The target is glutathione S-transferase from Rhodothalassium salexigens.

Target sequence: MLVLFHNIISPSARAVRLFLAEKGVEADLREEPDWEGRIEFRRLSPEGEVPLLLVDGGHTIAGFLPICEYLEELHPEPPMLGRDLLARAEVRRLALWYGHRFWEEVGRYLITEKIIKRLYRRETPDTEAIRAGLQNLRTHLDYLDYLATRRHYLTGTYFTLADAIAAAQVSVLDYLGHVAWDDHPGAREWYMLVKSRKSMRHLLGERIAGIRPPKYYDQPDF

Starting binder: MKALTPEEFKEKRKESLKALRALTKSGAFPNARRMMRKGKASKEELDIFRGVVRTLRAFDIDLEEL

Predicted structure:
Amino acid sequence: MLVLFHNIISPSARAVRLFLAEKGVEADLREEPDWEGRIEFRRLSPEGEVPLLLVDGGHTIAGFLPICEYLEELHPEPPMLGRDLLARAEVRRLALWYGHRFWEEVGRYLITEKIIKRLYRRETPDTEAIRAGLQNLRTHLDYLDYLATRRHYLTGTYFTLADAIAAAQVSVLDYLGHVAWDDHPGAREWYMLVKSRKSMRHLLGERIAGIRPPKYYDQPDF
Amino acid sequence: MKALTPEEFKEKRKESLKALRALTKSGAFPNARRMMRKGKASKEELDIFRGVVRTLRAFDIDLEEL
């Protein structure tokens, strides 16, 4: 039995959920508000962050990439981490790009300031952090558009972790209404196809209490 | 709105997949994709692309199956 600690605003946890769904693998989902720094959770994971995978025998695996590497070896079909040497490298490059660089430059600013502070901490947002996140988002959307315009999915023919983590990051920002789709037609075309996947269905149906998404959020034909 | 039985869903999925494969083989869907990526899709190309996307979602069909 697999247990995944997650929350609905965590892009890296969303990516693991997409990865599981693409493989048809079930996990018991346990909501963990990791922004609270709960001591019980930090005993399981010293960094205190979701996603965290709990496997049989009480072992834990932290971080979206180690979790997905483990899941790929446990359930190899369909392959989600690349099917040849160059694809395997590119999947991991883009997984780190969207899982770390996008997060550090965009996601953490906008999620902290517009979701966590607003709903869970009732704190005044840092407007300079928001401006930095929004400015960096434009550059990241330009790159996503560049890749999507030239590729079938982000690393080639097949849907991979690269698509899952990119879509996961974008999905939270699209929920907030911050993705300038009209300026990025390649990224839009790619995301329409991603939203049509069965694996995206549950994630697109979720709602953050107190924040409503744009009407088109869950519509793949937007 | 009438829900489909599992057997009706399976039958409609087969029909839809066949139709989507025909659009792929004819070049209509690949062309619509190309024009969408350029931001230059005609109304007809946009309708084709959106129709494909709606069908994929409705019947749990992945792009890879086309």
């Amino acid at each position: 039995m697999l247990v995944l600690f997650h929350n609905i605003i965590s892009p890296s946890a969303r990516a693991v959920r997409l990865f599981l769904a693409e493989k048809g693998v079930e996990a018991d989902l346990r909501e963990e508000p990791d922004w609270e720094g709960r001591i019980e959770f930090r005993r399981l994971s010293p960094e205190g962050e979701v996603p965290l995978l709990l496997v049989d025998g009480g072992h834990t695996i932290a971080g979206f990439l180690p979790i997905c590497e483990y899941l790929e070896e446990l359930h190899p079909e369909p392959p989600m981490l690349g099917r040849d040497l160059l694809a395997r490298a590119e999947v991991r490059r883009l997984a780190l790009w969207y899982g770390h660089r996008f997060w550090e430059e965009v996601g953490r600013y906008l999620i902290t300031e517009k979701i966590i502070k607003r709903l869970y901490r009732r704190e005044t947002p840092d407007t300079e952090a928001i401006r930095a996140g929004l400015q960096n988002l434009r550059t990241h959307l330009d790159y996503l558009d560049y890749l999507a315009t030239r590729r079938h999915y982000l690393t080639g023919t097949y849907f991979t972790l690269a698509d899952a983590i990119a879509a996961a990051q974008v999905s939270v920002l699209d929920y907030l209404g911050h993705v300038a789709w009209d300026d990025h037609p390649g990224a839009r075309e790619w995301y329409m196809l991603v939203k049509s996947r069965k694996s995206m269905r549950h994630l697109l149906g979720e709602r953050i209490a107190g924040i409503r998404p744009p009407k088109y959020y869950d519509q793949p034909d937007f | 709105m009438k829900a489909l039985t599992p057997e009706e869903f399976k039958e409609k999925r087969k029909e839809s997949l066949k139709a989507l494969r025909a659009l792929t083989k004819s070049g209509a869907f690949p062309n619509a994709r190309r024009m969408m990526r350029k931001g230059k899709a005609s109304k007809e190309e946009l309708d084709i692309f959106r129709g494909v996307v709606r069908t994929l979602r409705a019947f749990d069909i992945d792009l890879e199956e086309l």

All structures and changes in binding described here are computed, not measured.

## Candidate 1: R37E

Binder R37 lies against the target's T149, hydrogen-bonds to its R151 backbone and forms a salt bridge with its E189. With R37E, the predicted grip is greatly loosened, and no reliable pose emerges. The reversed charge probably repels E189.

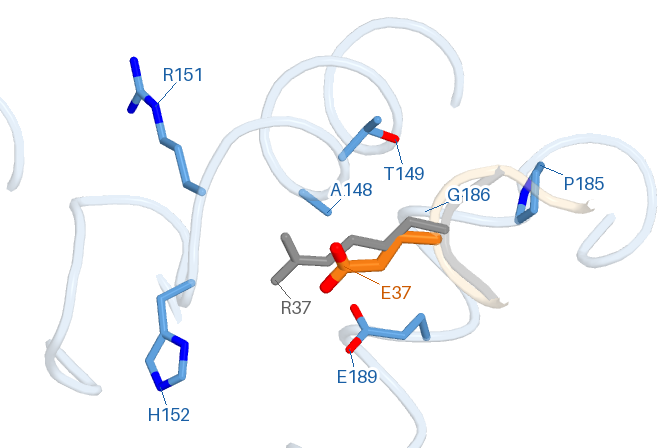
R37E overlaid on the earlier pose near target T149, R151 and E189, with the old side chain gray, the new one orange and target residues blue. The close-ups each come from a single predicted structure, whose polar contacts are dashed; the text follows the consensus of the predictions, so the two can differ.

## Candidate 2: R33Y

Binder R33 also pairs with target E189, and hydrogen-bonds to target H152. The R33Y variant is predicted to bind far less tightly than the working design, still the starting sequence. Its placement is uncertain. Tyrosine can donate a hydrogen bond, but probably cannot stand in for the positive charge.

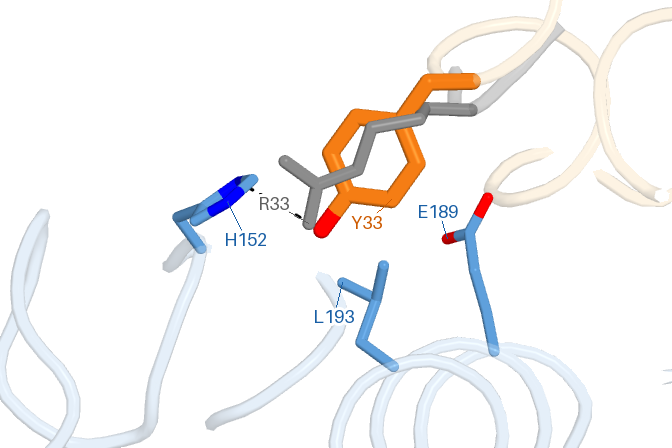
R33Y beside target H152, E189 and L193.

## Candidate 3: S26N and E64Q

Binder S26 makes no steady contact, while E64 forms a salt bridge with target R197 and a hydrogen bond to the target's F159 backbone. When both edits are introduced, the modelled complex is tighter, and this becomes the working design. Q64 trades those bonds for contact with target Y158, and N26 stays clear. The contacts do not explain the gain, and neither edit can be credited alone.

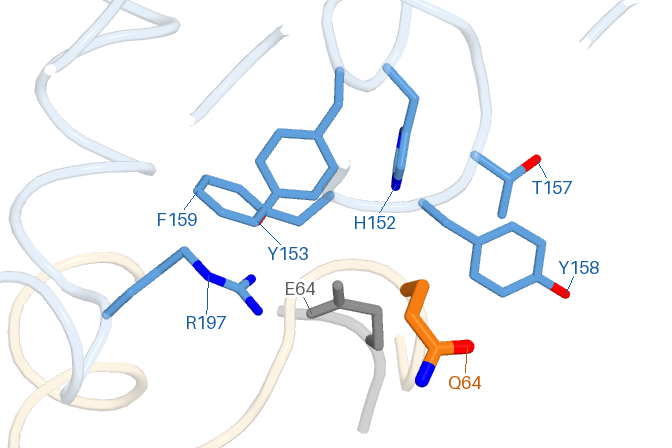
E64Q near target Y158, F159 and R197.

## Candidate 4: L56M

Binder L56 only grazes the target's L193 and S196. L56M makes the design a better predicted binder and is kept. M56 settles against L193, plausibly because its longer, flexible chain reaches this nonpolar surface more easily. Elsewhere, binder D62 gains a hydrogen bond to target Y153, while binder D60 loses its salt bridge with target R201.

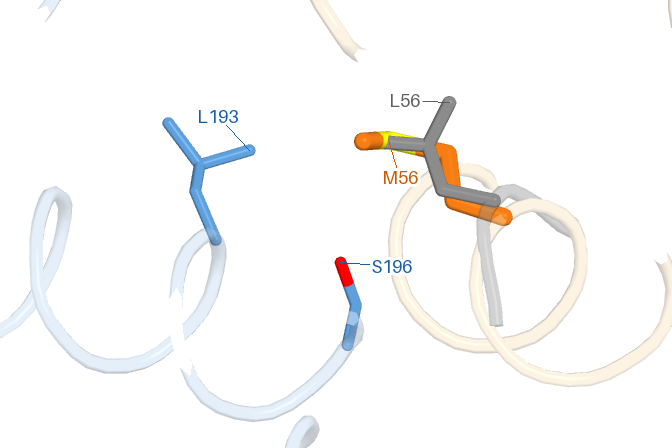
L56M beside target L193 and S196.

## Candidate 5: R57S

Binder R57 rests on the target's S196 and P220 and makes a backbone hydrogen bond with its R201, bringing two positive side chains close together. Given R57S, the variant is expected to surpass the working design, and it takes over. Serine keeps the S196 contact and the backbone bond, and binder D60 pairs with R201 again. Relief of charge repulsion and crowding is the likely benefit.

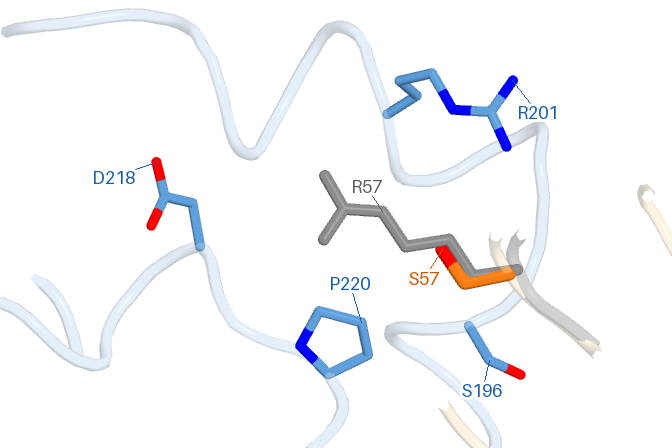
R57S among target S196, R201, D218 and P220.

## Candidate 6: L63I

Binder L63 nestles against the target's H152, Y153 and L193. For L63I, the computed result is approximate parity, and leucine stays. Isoleucine touches the same residues, suggesting that this patch accepts either shape of a similarly sized nonpolar side chain.

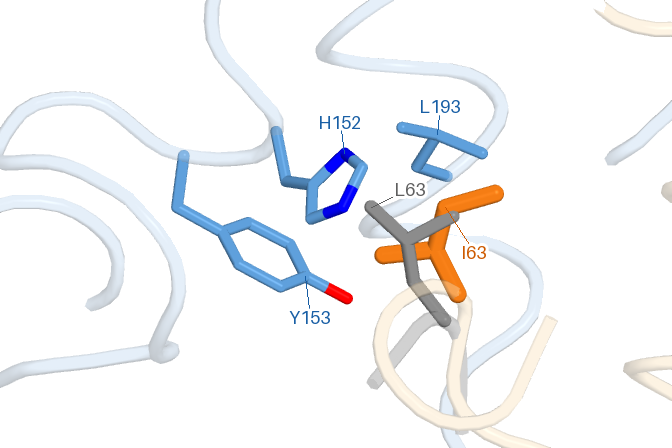
L63I against target H152, Y153 and L193.

## Candidate 7: R33T, F49H and Q64L

Binder R33 engages the target's H152 and E189, F49 covers its E189, M192 and L193, and Q64 touches its Y158. These edits sharply loosen the predicted grip and are dropped. No dependable pose remains. Losing the charge at 33 and making 49 more polar could both hurt, but their effects cannot be separated from that of Q64L.

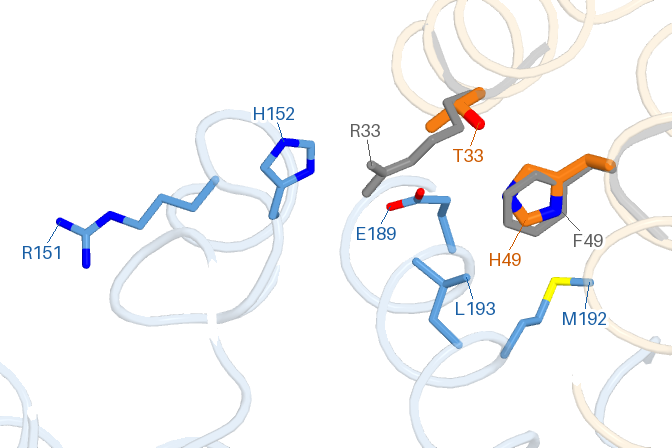
F49H and R33T overlaid on the earlier pose near target H152, E189, M192 and L193.

## Candidate 8: A19E, D62A and Q64E

Binder A19 has no steady contact, D62 bonds to the target's Y153 and R197, and Q64 leans on its Y158. The variant is predicted to bind more tightly and becomes the working design. E19 stays clear, A62 merely brushes R197, and the restored E64 takes over the salt bridge. One acid may serve R197 better than two competing ones, which would also fit the earlier gain on removing E64, though no candidate isolates this.

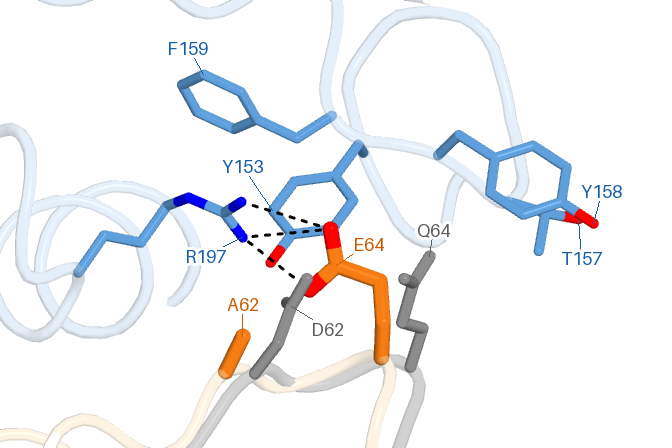
Q64E and D62A near target Y153, Y158 and R197.

## Candidate 9: R37Q and F49I

Binder R37 now bonds to the target's T149 and R151 backbones as well as E189, while F49 spans its E189, M192 and L193. With these edits, the modelled complex is weaker, and they are set aside. Q37 still touches T149, but offers E189 only a neutral hydrogen bond and loses the backbone bonds. I49 reaches just M192. Either the lost charge or the smaller nonpolar surface could be responsible.

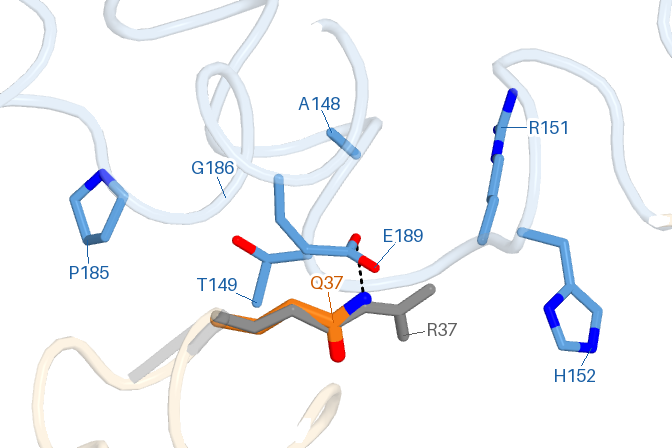
R37Q near target T149, R151 and E189.

## Candidate 10: L63A

Binder L63 fills the patch formed by target H152, Y153 and L193. L63A makes the design a far poorer predicted binder, without a trustworthy pose, and leucine is retained. Since isoleucine is tolerated, the likely problem is volume: a methyl group leaves too much of the patch uncovered.

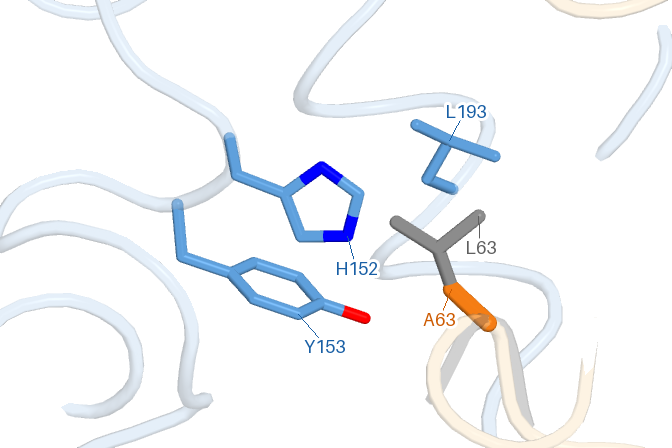
L63A overlaid on the earlier pose by target H152, Y153 and L193.

## Candidate 11: E19A

Binder E19, in the first helix, has no steady partner on the target. Given E19A, the variant is expected to roughly equal the working design, which keeps E19. Alanine makes no steady contact either. This reversal suggests that the gain in candidate 8 comes from the edits at 62 and 64.

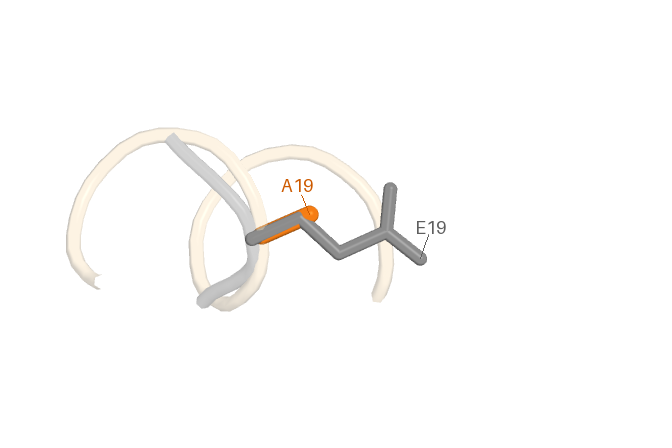
E19A, with no target residue close enough to be drawn.

## Candidate 12: M35K, L63I and E64D

Binder M35 makes no steady contact, L63 sits on the target's H152, Y153 and L193, and E64 pairs with its R197. The computed result is a loss in binding, so the edits are discarded. K35 stays clear and I63 keeps leucine's partners, but D64 only skims R197. Aspartate's shorter reach is a plausible cause, since L63I alone made little difference earlier, although M35K may contribute.

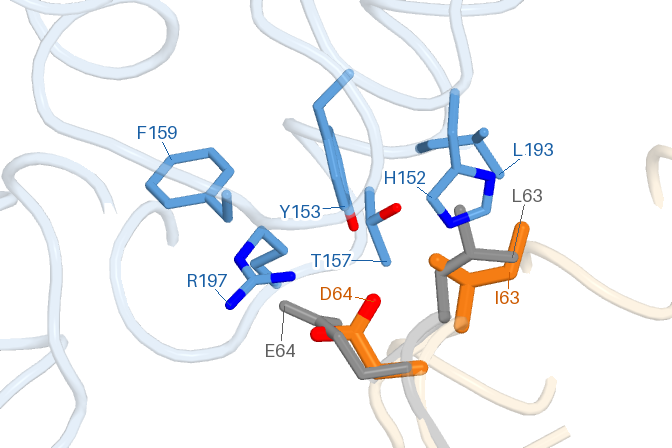
L63I and E64D near target H152, Y153, L193 and R197.

## Candidate 13: S57I

Binder S57 touches the target's S196 and P220 and makes a backbone hydrogen bond with its R201. S57I greatly loosens the predicted grip, and serine stays. Isoleucine preserves these contacts, but binder V53 and M56 lose their packing on target M192 and L193, respectively. A side chain that branches so near the backbone may prop the helix away from the nonpolar surface.

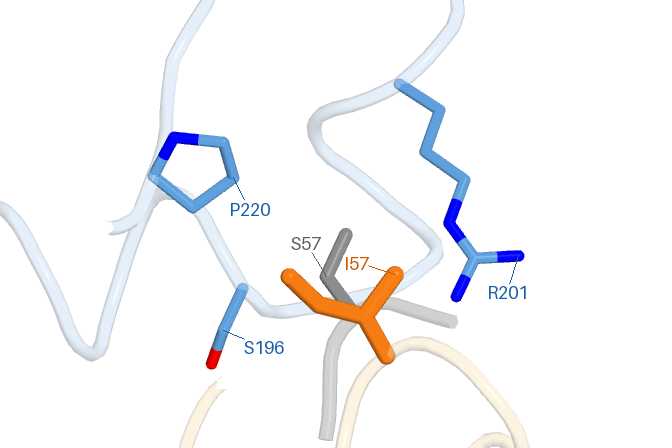
S57I among target S196, R201 and P220.

## Candidate 14: D60F

Binder D60 lies against target K198 and forms a salt bridge with target R201. The D60F variant is predicted to bind much less tightly and is not kept. It finds no convincing pose. A neutral ring is probably a poor replacement for a compact acid beside two basic residues.

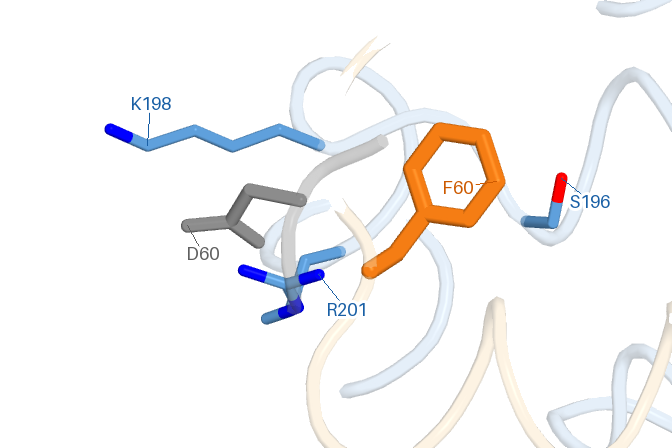
D60F overlaid on the earlier pose near target S196, K198 and R201.

## Candidate 15: R37K, F49N and S57N

Binder R37 bonds to the target's T149, R151 and E189, F49 covers its E189, M192 and L193, and S57 meets its S196, R201 and P220. When these edits are introduced, the modelled complex is far weaker and poorly defined, so the working design stands. Lysine keeps the charge but offers fewer hydrogen bonds, N49 gives up a broad nonpolar face, and N57 adds bulk. Any of these might contribute.

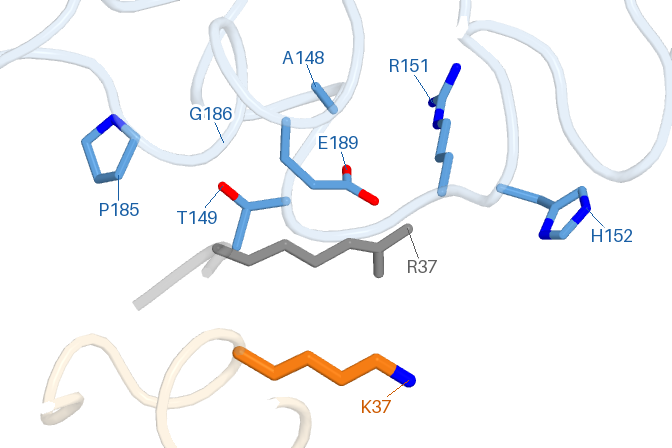
R37K overlaid on the earlier pose near target T149, R151 and E189.

## Candidate 16: R33K

Binder R33 hydrogen-bonds to target H152 and pairs with target E189. R33K gives a roughly equivalent predicted binder, and arginine is retained. Lysine reproduces both interactions, although binder R37 exchanges its bonds to the target's T149 and R151 backbones for one to its G186. Set beside R33Y, this suggests that position 33 mainly needs a positive charge on a long chain.

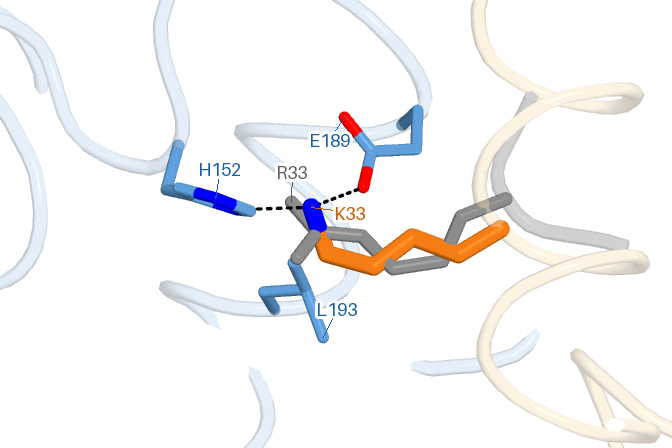
R33K beside target H152, E189 and L193.

## Candidate 17: M56N and S57E

Binder M56 rests on target L193, and S57 sits by target S196, R201 and P220. Given these edits, the variant is expected to fall far short of the working design, and it is dropped. No pose is reliable. Asparagine probably suits L193 poorly, and glutamate may crowd position 57 despite the positive charge nearby, but the effects are not separated.

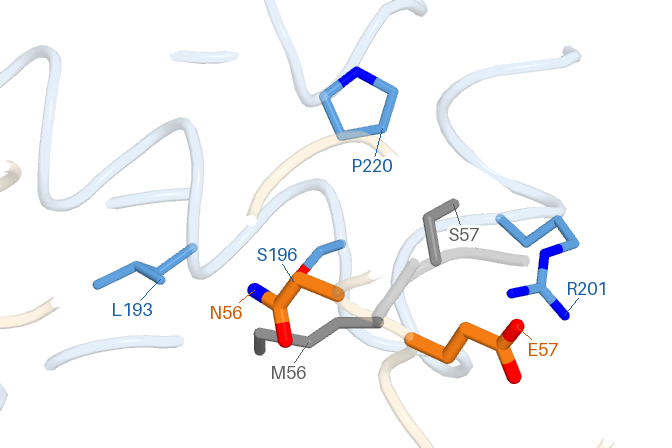
S57E and M56N overlaid on the earlier pose near target L193, S196, R201 and P220.

## Candidate 18: D60W

Binder D60 supplies the negative charge beside target K198 and R201. For D60W, the computed result is a large loss in binding, with no credible pose, and aspartate stays. As with phenylalanine, the missing charge, the added bulk or both are likely responsible.

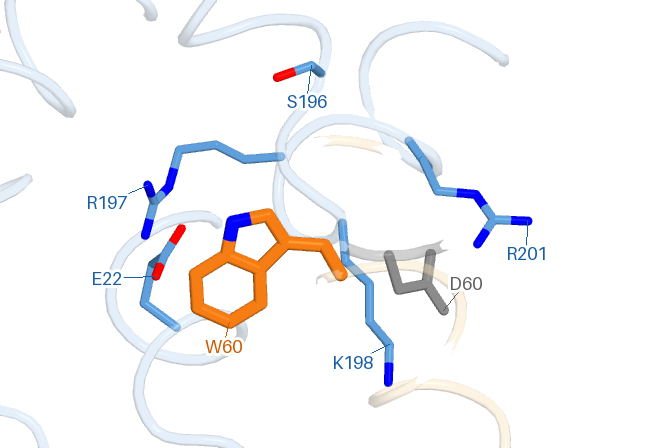
D60W near target R197, K198 and R201.

## The final design

The best design overall is candidate 8, carrying A19E, S26N, L56M, R57S and D62A, with E64 restored. It has a confidently modelled interface and is predicted to bind far better than the starting design.

Final binder: MKALTPEEFKEKRKESLKELRALTKNGAFPNARRMMRKGKASKEELDIFRGVVRTMSAFDIALEEL

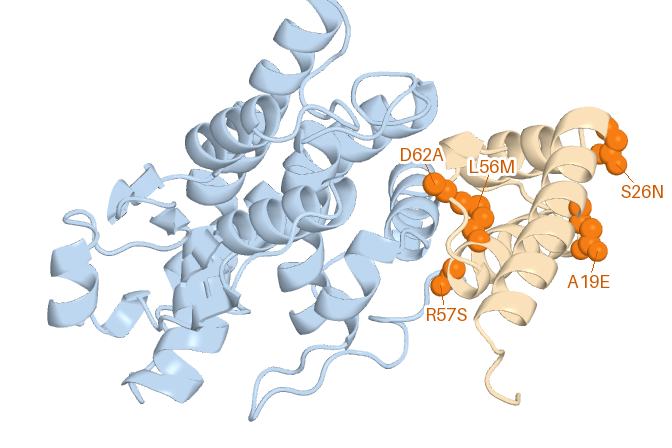
The final complex, with the target pale blue, the binder pale orange and side chains that differ from the start as orange spheres.

## What the target favors

The predictions favor positive charges around target E189: arginine at binder position 37, where it also bonds to the target backbone, and arginine or lysine at 33. Nonpolar side chains suit the surface around target M192 and L193, with methionine at 56, leucine or isoleucine at 63 and probably phenylalanine at 49, which is only ever changed alongside other edits. Binder R50, V53 and R54 contact target D221 but remain untested.

Toward the target's basic residues, the predictions favor a small serine at binder position 57, aspartate at 60 to pair with R201 and, more tentatively, glutamate at 64 with alanine at 62 beside R197. They argue against an acid at 37, tyrosine at 33, a long cation or branched bulk at 57, aromatic rings at 60 and shrinking the side chain at 63.